# A minibinder for a DUF6894 family protein

The target is a DUF6894 family protein from Bradyrhizobium sp. CCGB12, possibly a single domain of it. Its site consists of a helical face and a neighboring strand with an exposed backbone edge.

Target sequence: MARHERIRVPLDSREMAMPEPPAPLPVFPGMTFFHFDLYDGNEDHTDEDGNDLPDVPAARRLAIEALGQMIIDAGVKDQHGLKAVTVRDARGEVLRVSANIIVSTP

Starting binder, 87 residues: MKRLSSLSEAEYEANRRITKNFPGLDESLRRAMLKVVDFMFMMYQKGKKAIVEVDADEMKRVFGEDGERFLELWDLLREVAEEMRNQ

This is the structural model for those sequences.
Amino acid sequence: MARHERIRVPLDSREMAMPEPPAPLPVFPGMTFFHFDLYDGNEDHTDEDGNDLPDVPAARRLAIEALGQMIIDAGVKDQHGLKAVTVRDARGEVLRVSANIIVSTP
Amino acid sequence: MKRLSSLSEAEYEANRRITKNFPGLDESLRRAMLKVVDFMFMMYQKGKKAIVEVDADEMKRVFGEDGERFLELWDLLREVAEEMRNQ
């Protein structure tokens, strides 16, 4: 009866919720939402934005690309230690790739 | 006086060995491994010795058979970087 105070904003949740029975949605690509959390050897960086990707193989390819970039960035910044990329979906961790950089001075 | 950088030579040799020994390797893996070679050479230019290690079980778990090839490729690329540094 009364719909007060259940106001349709918070935009993230309430915008997705339909108060009436919705019409069938027209079209969808087969995409899955993945998050890529980074560990740079010192801090974790949680990926709050995420990426829409077609499947796990696509996420795996991006994860190894990201790891490669972290290795190059470490070289530029004279950093070392463990680098890791963790891929999550709505159900949790899907995969992780990591590399340990060891640097010595002669 | 100015010569082609050893980095270009290391990348060329690494790419040549990848193509020869691991035909059909995933392009993302190839690109990542070439970045490892660039990293090792960059460290060499700074007067440092560097090693990049990966976990064998993790690679096999994530990439399956390609993960096993990745480890073999990794060892080969480390050898290339060391050869270029020692020349």

Every structure and every effect on binding described here is computed from predicted complexes, and none is measured.

The target's helical face runs from Arg60 to Val76, with Asp78 in the loop beyond, and its strand runs from Leu95 to Ser104. The binder lays helix 2 along the helical face and pairs strand 2 with the target's strand, while helix 3 covers the area around the target's Arg60 and Val97. Each design is made from, and compared with, the working design, meaning the best so far. Initially that is the starting binder.

## Design 1: F39N/K49N/V54I

F39N/K49N/V54I gives a poorer predicted binder. The binder's Phe39, on helix 2, rests against the target's Ile71, Gly75 and Ile101, spanning helix and strand, whereas the smaller, polar asparagine reaches only Ile71. On the binder's strand, Asn49 keeps the backbone hydrogen bond to target Ser104, and Ile54 meets target Ala99 as valine does. The salt bridge from binder Lys46 to target Asp78 also disappears. Losing the ring is the likeliest cause, although the three mutations are not separated here.

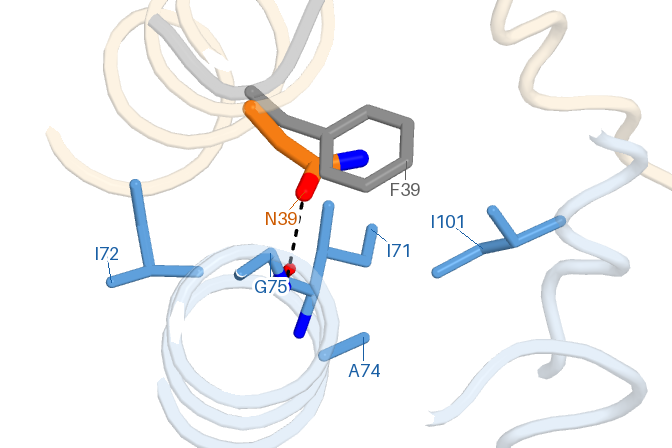
F39N near the target's Ile71, Gly75 and Ile101, with the old side chain gray, the new one orange and target residues blue. Dashes in these pictures mark polar contacts in a single prediction; the text goes by what most predictions agree on, which may be fewer bonds.

## Design 2: D26L/A50I/E53K

With D26L/A50I/E53K, the modelled interface deteriorates sharply. Leu26, in a binder loop, still lies against target Arg61, though without aspartate's complementary charge. On the strand, Ile50 makes fuller contact with target Val103 than alanine does, and Lys53 retains glutamate's backbone bond to target Asn100 and contact with Ile102. Elsewhere the binder gains a contact with Ile72 but loses the Asp78 salt bridge and some packing against Val76 and Ala99. These changes do not identify a culprit.

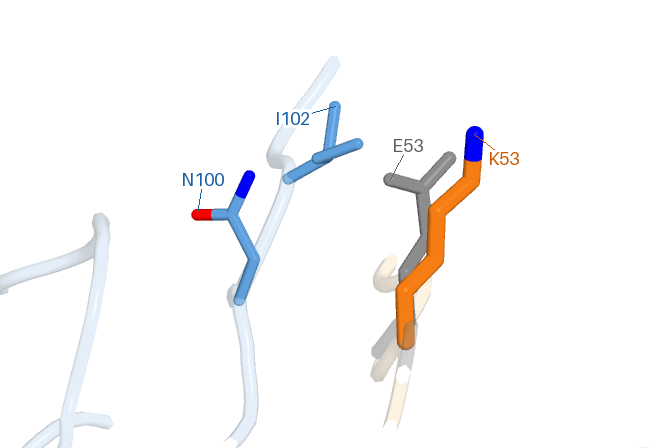
E53K beside the target's Asn100 and Ile102.

## Design 3: F39N

F39N alone is strongly disfavored by the calculation. Asn39 hydrogen-bonds to the backbone of target Ile71, and binder Val36 now touches that residue too, but the ring's contacts with Gly75 and Ile101 are gone, as is the Asp78 salt bridge. I infer that this greasy patch needs nonpolar cover, for which a hydrogen bond is a poor substitute. Why the penalty is milder in design 1 is unclear.

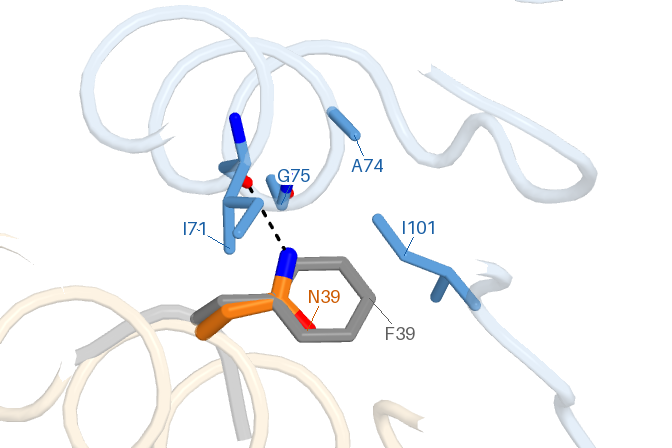
F39N with the target's Ile71, Ala74, Gly75 and Ile101, the old binder overlaid on the new pose.

## Design 4: A32F

A32F is a better predicted binder. Alanine at this helix 2 position reaches only the target's Ile64, while phenylalanine extends across Ile64, Leu67, Gly68 and Ile71. A glycine leaves room on the surface of a helix, and the ring appears to use that room to reach the surrounding hydrophobic side chains. The gain comes despite binder Ser28 letting go of target Glu65 and binder Val54 loosening from Ala99. This becomes the working design.

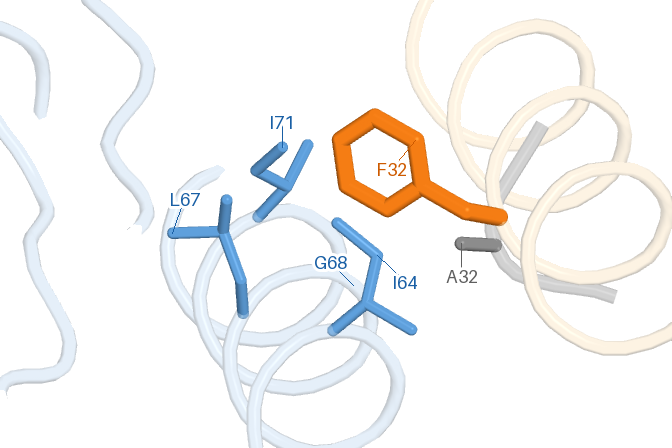
A32F among the target's Ile64, Leu67, Gly68 and Ile71.

## Design 5: L29E/K49R/F63P

L29E/K49R/F63P is much less likely to bind, by the model. The binder's Leu29 only grazes target Ile64, and glutamate there forms a salt bridge with Arg60. Arg49 preserves the backbone bond to Ser104. On helix 3, however, Pro63 gives up phenylalanine's contacts with target Arg60 and Ile64, and the neighboring Glu58 and Val62 both lose target Val97. Proline lacks the backbone NH that a helix uses, so a disturbed helix 3 is a plausible explanation. New polar contacts with the target's Arg61 and Glu65 do not rescue the combination.

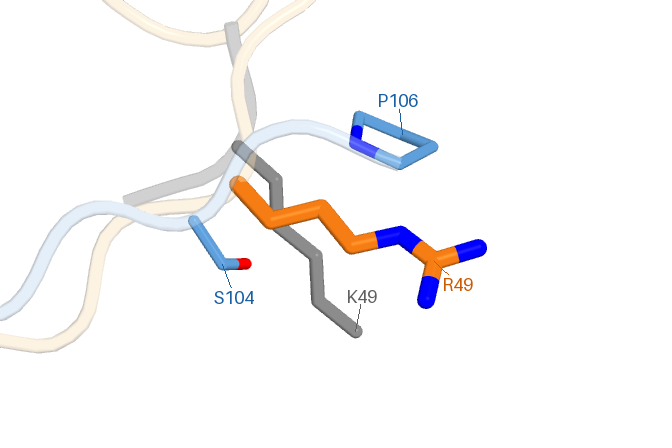
K49R near the target's Ser104 and Pro106.

## Design 6: F63Y

F63Y leaves the modelled interface about as good as before. Tyrosine keeps the contact with target Arg60 but loses Ile64, while binder Lys46 gains a hydrogen bond to the backbone of Val76. The position evidently tolerates an added hydroxyl, perhaps because the aromatic ring remains. The working design keeps Phe63.

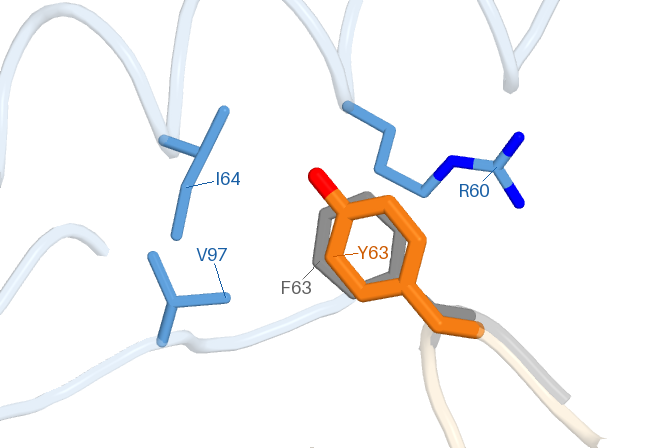
F63Y with the target's Arg60, Ile64 and Val97.

## Design 7: K46S

The calculation is essentially indifferent to K46S. The binder's Lys46, on helix 2, forms a hydrogen bond to the backbone of target Gly75 and a salt bridge with Asp78, and serine is too short for either. Such peripheral bonds compete with water and may contribute little. Loss of this salt bridge is therefore unlikely to explain designs 1 to 3. The mutation is not carried forward.

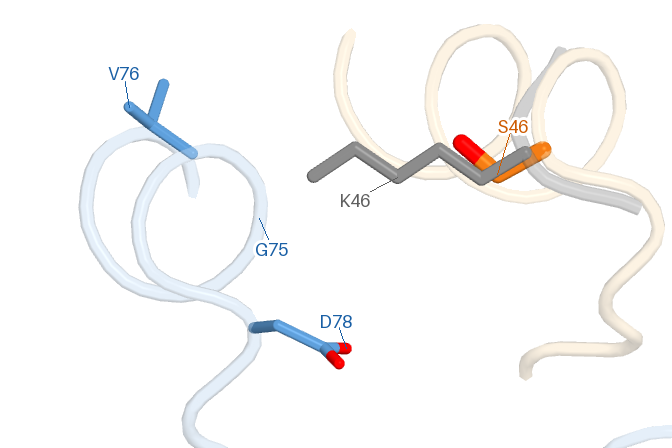
K46S near the target's Gly75, Val76 and Asp78.

## Design 8: I51V/V52N/D55Q

I51V/V52N/D55Q makes a far poorer predicted binder. Val51 keeps the backbone bond to target Ile102, and Gln55, like the aspartate it replaces, only brushes Ser98. Asn52 loses valine's light contact with target Ile71, and the Asp78 salt bridge goes. These small changes hardly account for the drop. One possibility is that asparagine, polar and a weak strand former, is ill suited to a position facing the target's Ala99 and Ile101.

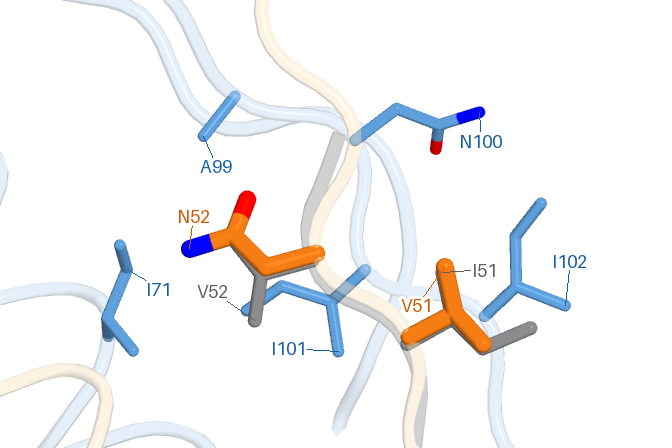
I51V and V52N with the target's Ile71 and Ala99 through Ile102.

## Design 9: R31N

R31N makes no appreciable difference to predicted binding. Arg31, on the binder's helix 2, forms a salt bridge with target Glu65, whereas the shorter, neutral asparagine makes no lasting contact. This charge pair also seems dispensable, and the working design is unchanged.

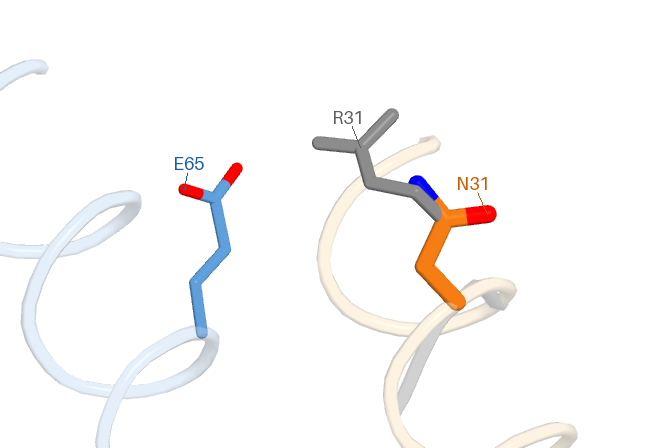
R31N and the target's Glu65.

## Design 10: Q45E

Q45E is neither favored nor disfavored by the calculation. Neither glutamine nor glutamate at this helix 2 position engages the target, so the added charge probably has little to act on. Gln45 stays.

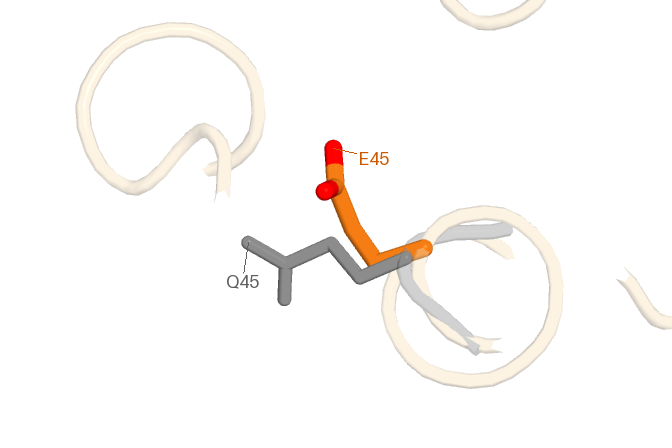
Q45E, with no target residue close enough to be drawn.

## Design 11: I51S

With I51S, the modelled interface holds level. Serine makes the same backbone bond to target Ile102 as isoleucine, and binder Val52 settles against Ile71. Position 51 seems to contribute through its main chain, which also makes I51V an unlikely culprit in design 8. The working design retains Ile51.

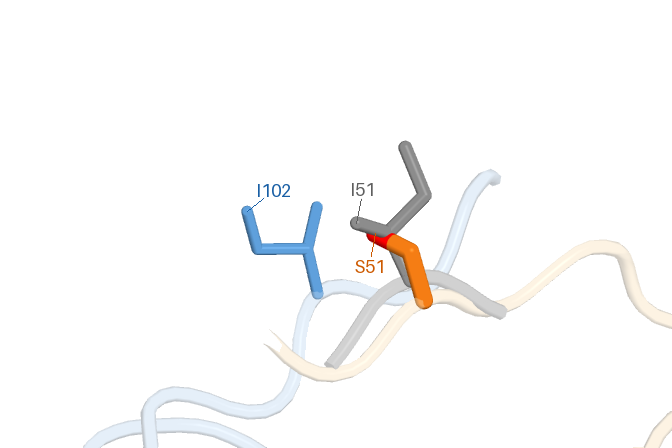
I51S opposite the target's Ile102.

## Design 12: A10K/V54I/R78A

The modelled interface improves with A10K/V54I/R78A. Binder positions 10 and 78, on helices 1 and 4, have no persistent target contact before or after. On the strand, isoleucine's extra carbon turns Val54's glancing contact with target Ala99 into proper packing. New hydrogen bonds also appear, from binder Lys35 to target Gln69, Lys46 to the Val76 backbone, and Glu53 to Asn100.

V54I is the only mutation directly at the interface, but it is never tested alone, and the distant pair could act through the binder's fold. All three enter the working design.

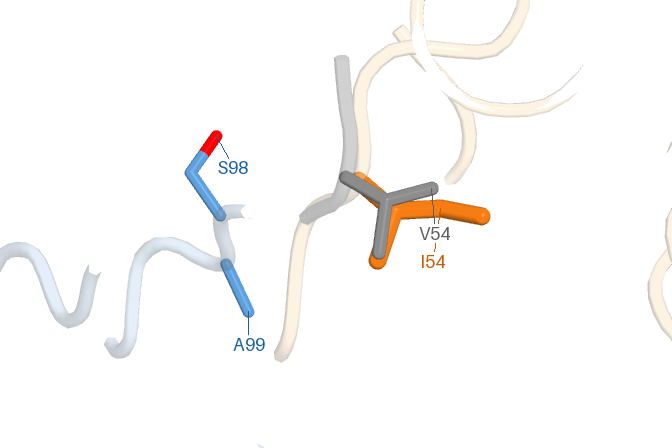
V54I beside the target's Ser98 and Ala99.

## Design 13: K49D/E53D/F63R

K49D/E53D/F63R is disfavored by the calculation. Both aspartates preserve the backbone pairing, but the shorter Asp53 loses glutamate's additional hydrogen bond to target Asn100 and its contact with Ile102. Arg63 abandons the target's Arg60 and Ile64, possibly because it brings a positive charge near another arginine. The binder shifts, regaining Ser28's hold on Glu65 while losing hydrogen bonds to Gln69 and Val76. The cost cannot be assigned to one mutation.

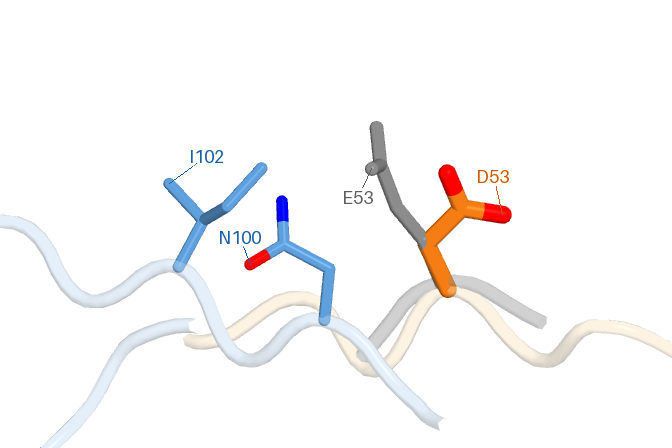
E53D with the target's Asn100 and Ile102.

## Design 14: K35A/M43Y/F63R

Predicted binding falls steeply with K35A/M43Y/F63R. On helix 2, Ala35 still meets target Gly68 and Ile72 but cannot make lysine's hydrogen bond to Gln69. Tyr43 trades methionine's contact with Gly75 for a hydrogen bond to target Asp78 and packing against Val103. Arg63 again leaves the interface, and the binder moves, with Glu58 losing Arg96 and the Ser98 backbone as Asp55 pairs with that backbone. F63R is shared with design 13 and is thus a suspect, though unproven.

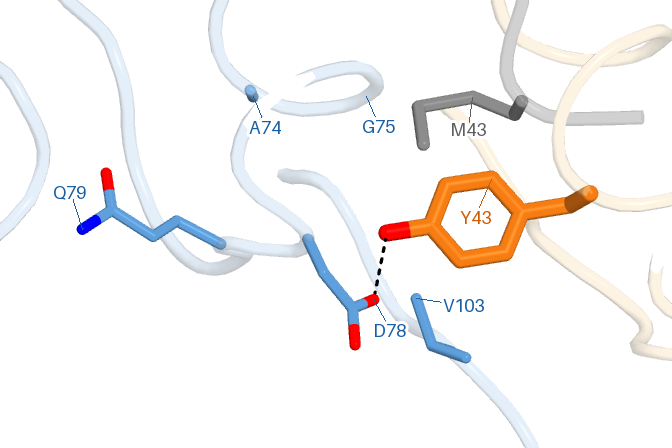
M43Y near the target's Gly75, Asp78 and Val103, the old binder overlaid on the new pose.

## Design 15: K48M

K48M is about as likely to bind as the working design, by the model. In this binder loop, methionine keeps lysine's contact with target Val103 but drops the salt bridge to Asp78, and Lys46 loses its bond to Val76. Again a charge pair appears to matter little. The mutation is not kept.

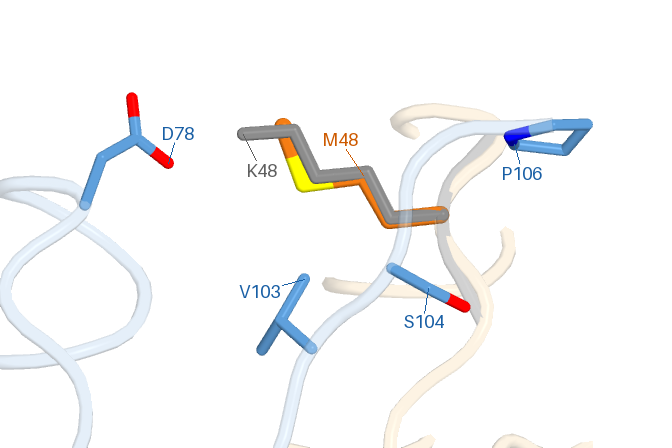
K48M with the target's Asp78, Val103, Ser104 and Pro106.

## Design 16: F39I/V52A/E53M

F39I/V52A/E53M yields a comparable predicted binder. Ile39 covers target Ile71 and Ile72 in place of the ring's Ile71, Gly75 and Ile101. Ala52, like valine, only skims the target's strand. Met53 keeps the backbone bond to Asn100 and the contact with Ile102, without glutamate's additional hydrogen bond. Elsewhere, binder Lys35 switches from Gln69 to Glu65, Ala50 meets Val103, and Lys46 releases Val76.

Set against the asparagine variants, this suggests that nonpolar character matters more than exact shape at positions 39 and 52, although the mutations could be compensating for each other. The working design stands.

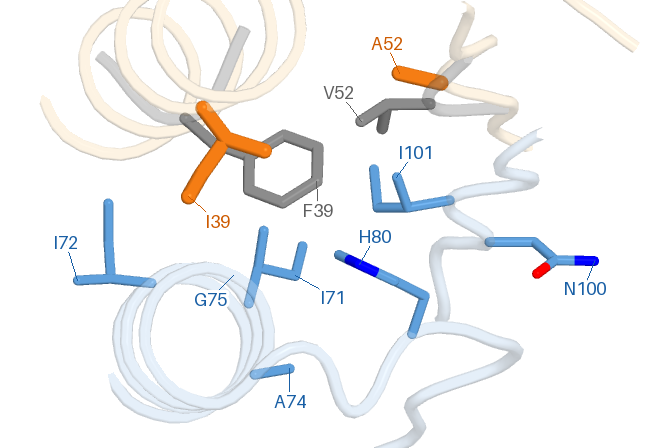
F39I and V52A near the target's Ile71, Ile72, Gly75, Asn100 and Ile101.

## Design 17: K49W/E58L/V62Y

K49W/E58L/V62Y is heavily disfavored by the calculation. Trp49 keeps the backbone bond to target Ser104 and adds contact with Pro106. On helix 3, Glu58 lies along target Arg96 and Val97 and hydrogen-bonds to both the backbone and side chain of Ser98. Leucine cannot make those bonds and merely skirts Arg96. Tyr62 retains valine's contacts with Arg60 and Leu95 but loses Val97, and the binder shifts. The weakened hold of helix 3 is the likely problem, though either mutation there could be responsible.

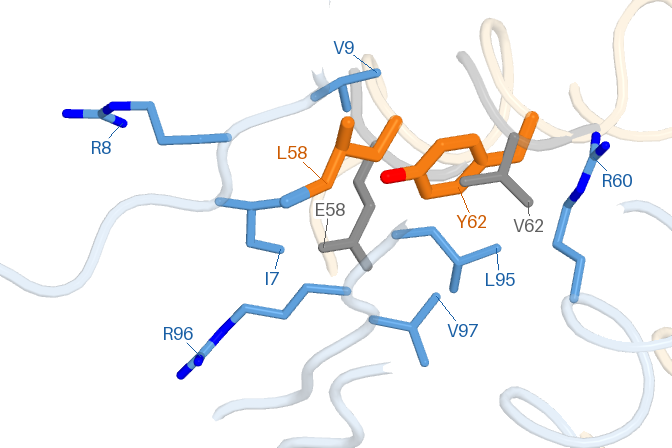
V62Y and E58L with the target's Arg60, Leu95, Arg96 and Val97, the old binder overlaid on the new pose.

## The resulting binder

The best overall is design 12, which carries A10K/A32F/V54I/R78A relative to the start. It is a far better predicted binder than the starting sequence, and its interface is modelled with confidence.

Final sequence: MKRLSSLSEKEYEANRRITKNFPGLDESLRRFMLKVVDFMFMMYQKGKKAIVEIDADEMKRVFGEDGERFLELWDLLAEVAEEMRNQ

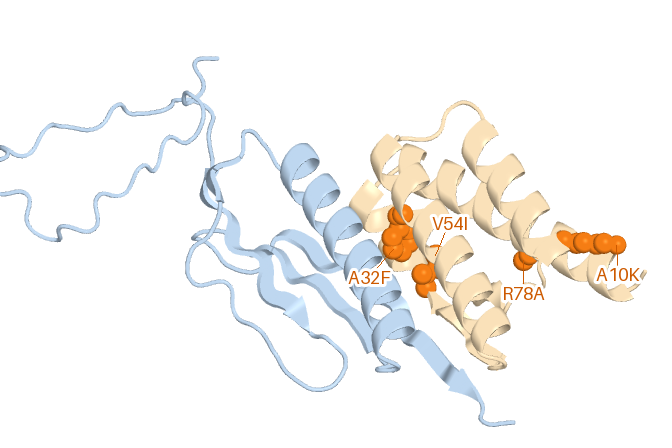
The final complex, with the target pale blue, the binder pale orange and side chains that differ from the start as orange spheres.

## What this target wants

The predictions favor hydrophobic cover of the target's helical face. The clearest evidence is for phenylalanine at binder position 32, over Ile64, Leu67, Gly68 and Ile71, and a nonpolar side chain at 39, against Ile71. Asparagine at 39 is to be avoided.

Along the target's strand, the favored designs keep backbone pairing from binder positions 49, 51 and 53. Position 51 tolerates a small polar side chain. More tentatively, 52 should stay nonpolar, 53 long enough to reach target Ile102, and 54 an isoleucine against Ala99.

On helix 3, the predictions support keeping Glu58 for its bonds to target Ser98, a compact Val62 against Val97, and an aromatic ring at 63 beside Arg60. Proline or arginine at 63, and leucine at 58 with tyrosine at 62, occur only in disfavored combinations. The salt bridges from binder positions 31, 46 and 48 can each be removed with little predicted cost, and new polar contacts do not make up for lost packing in these models.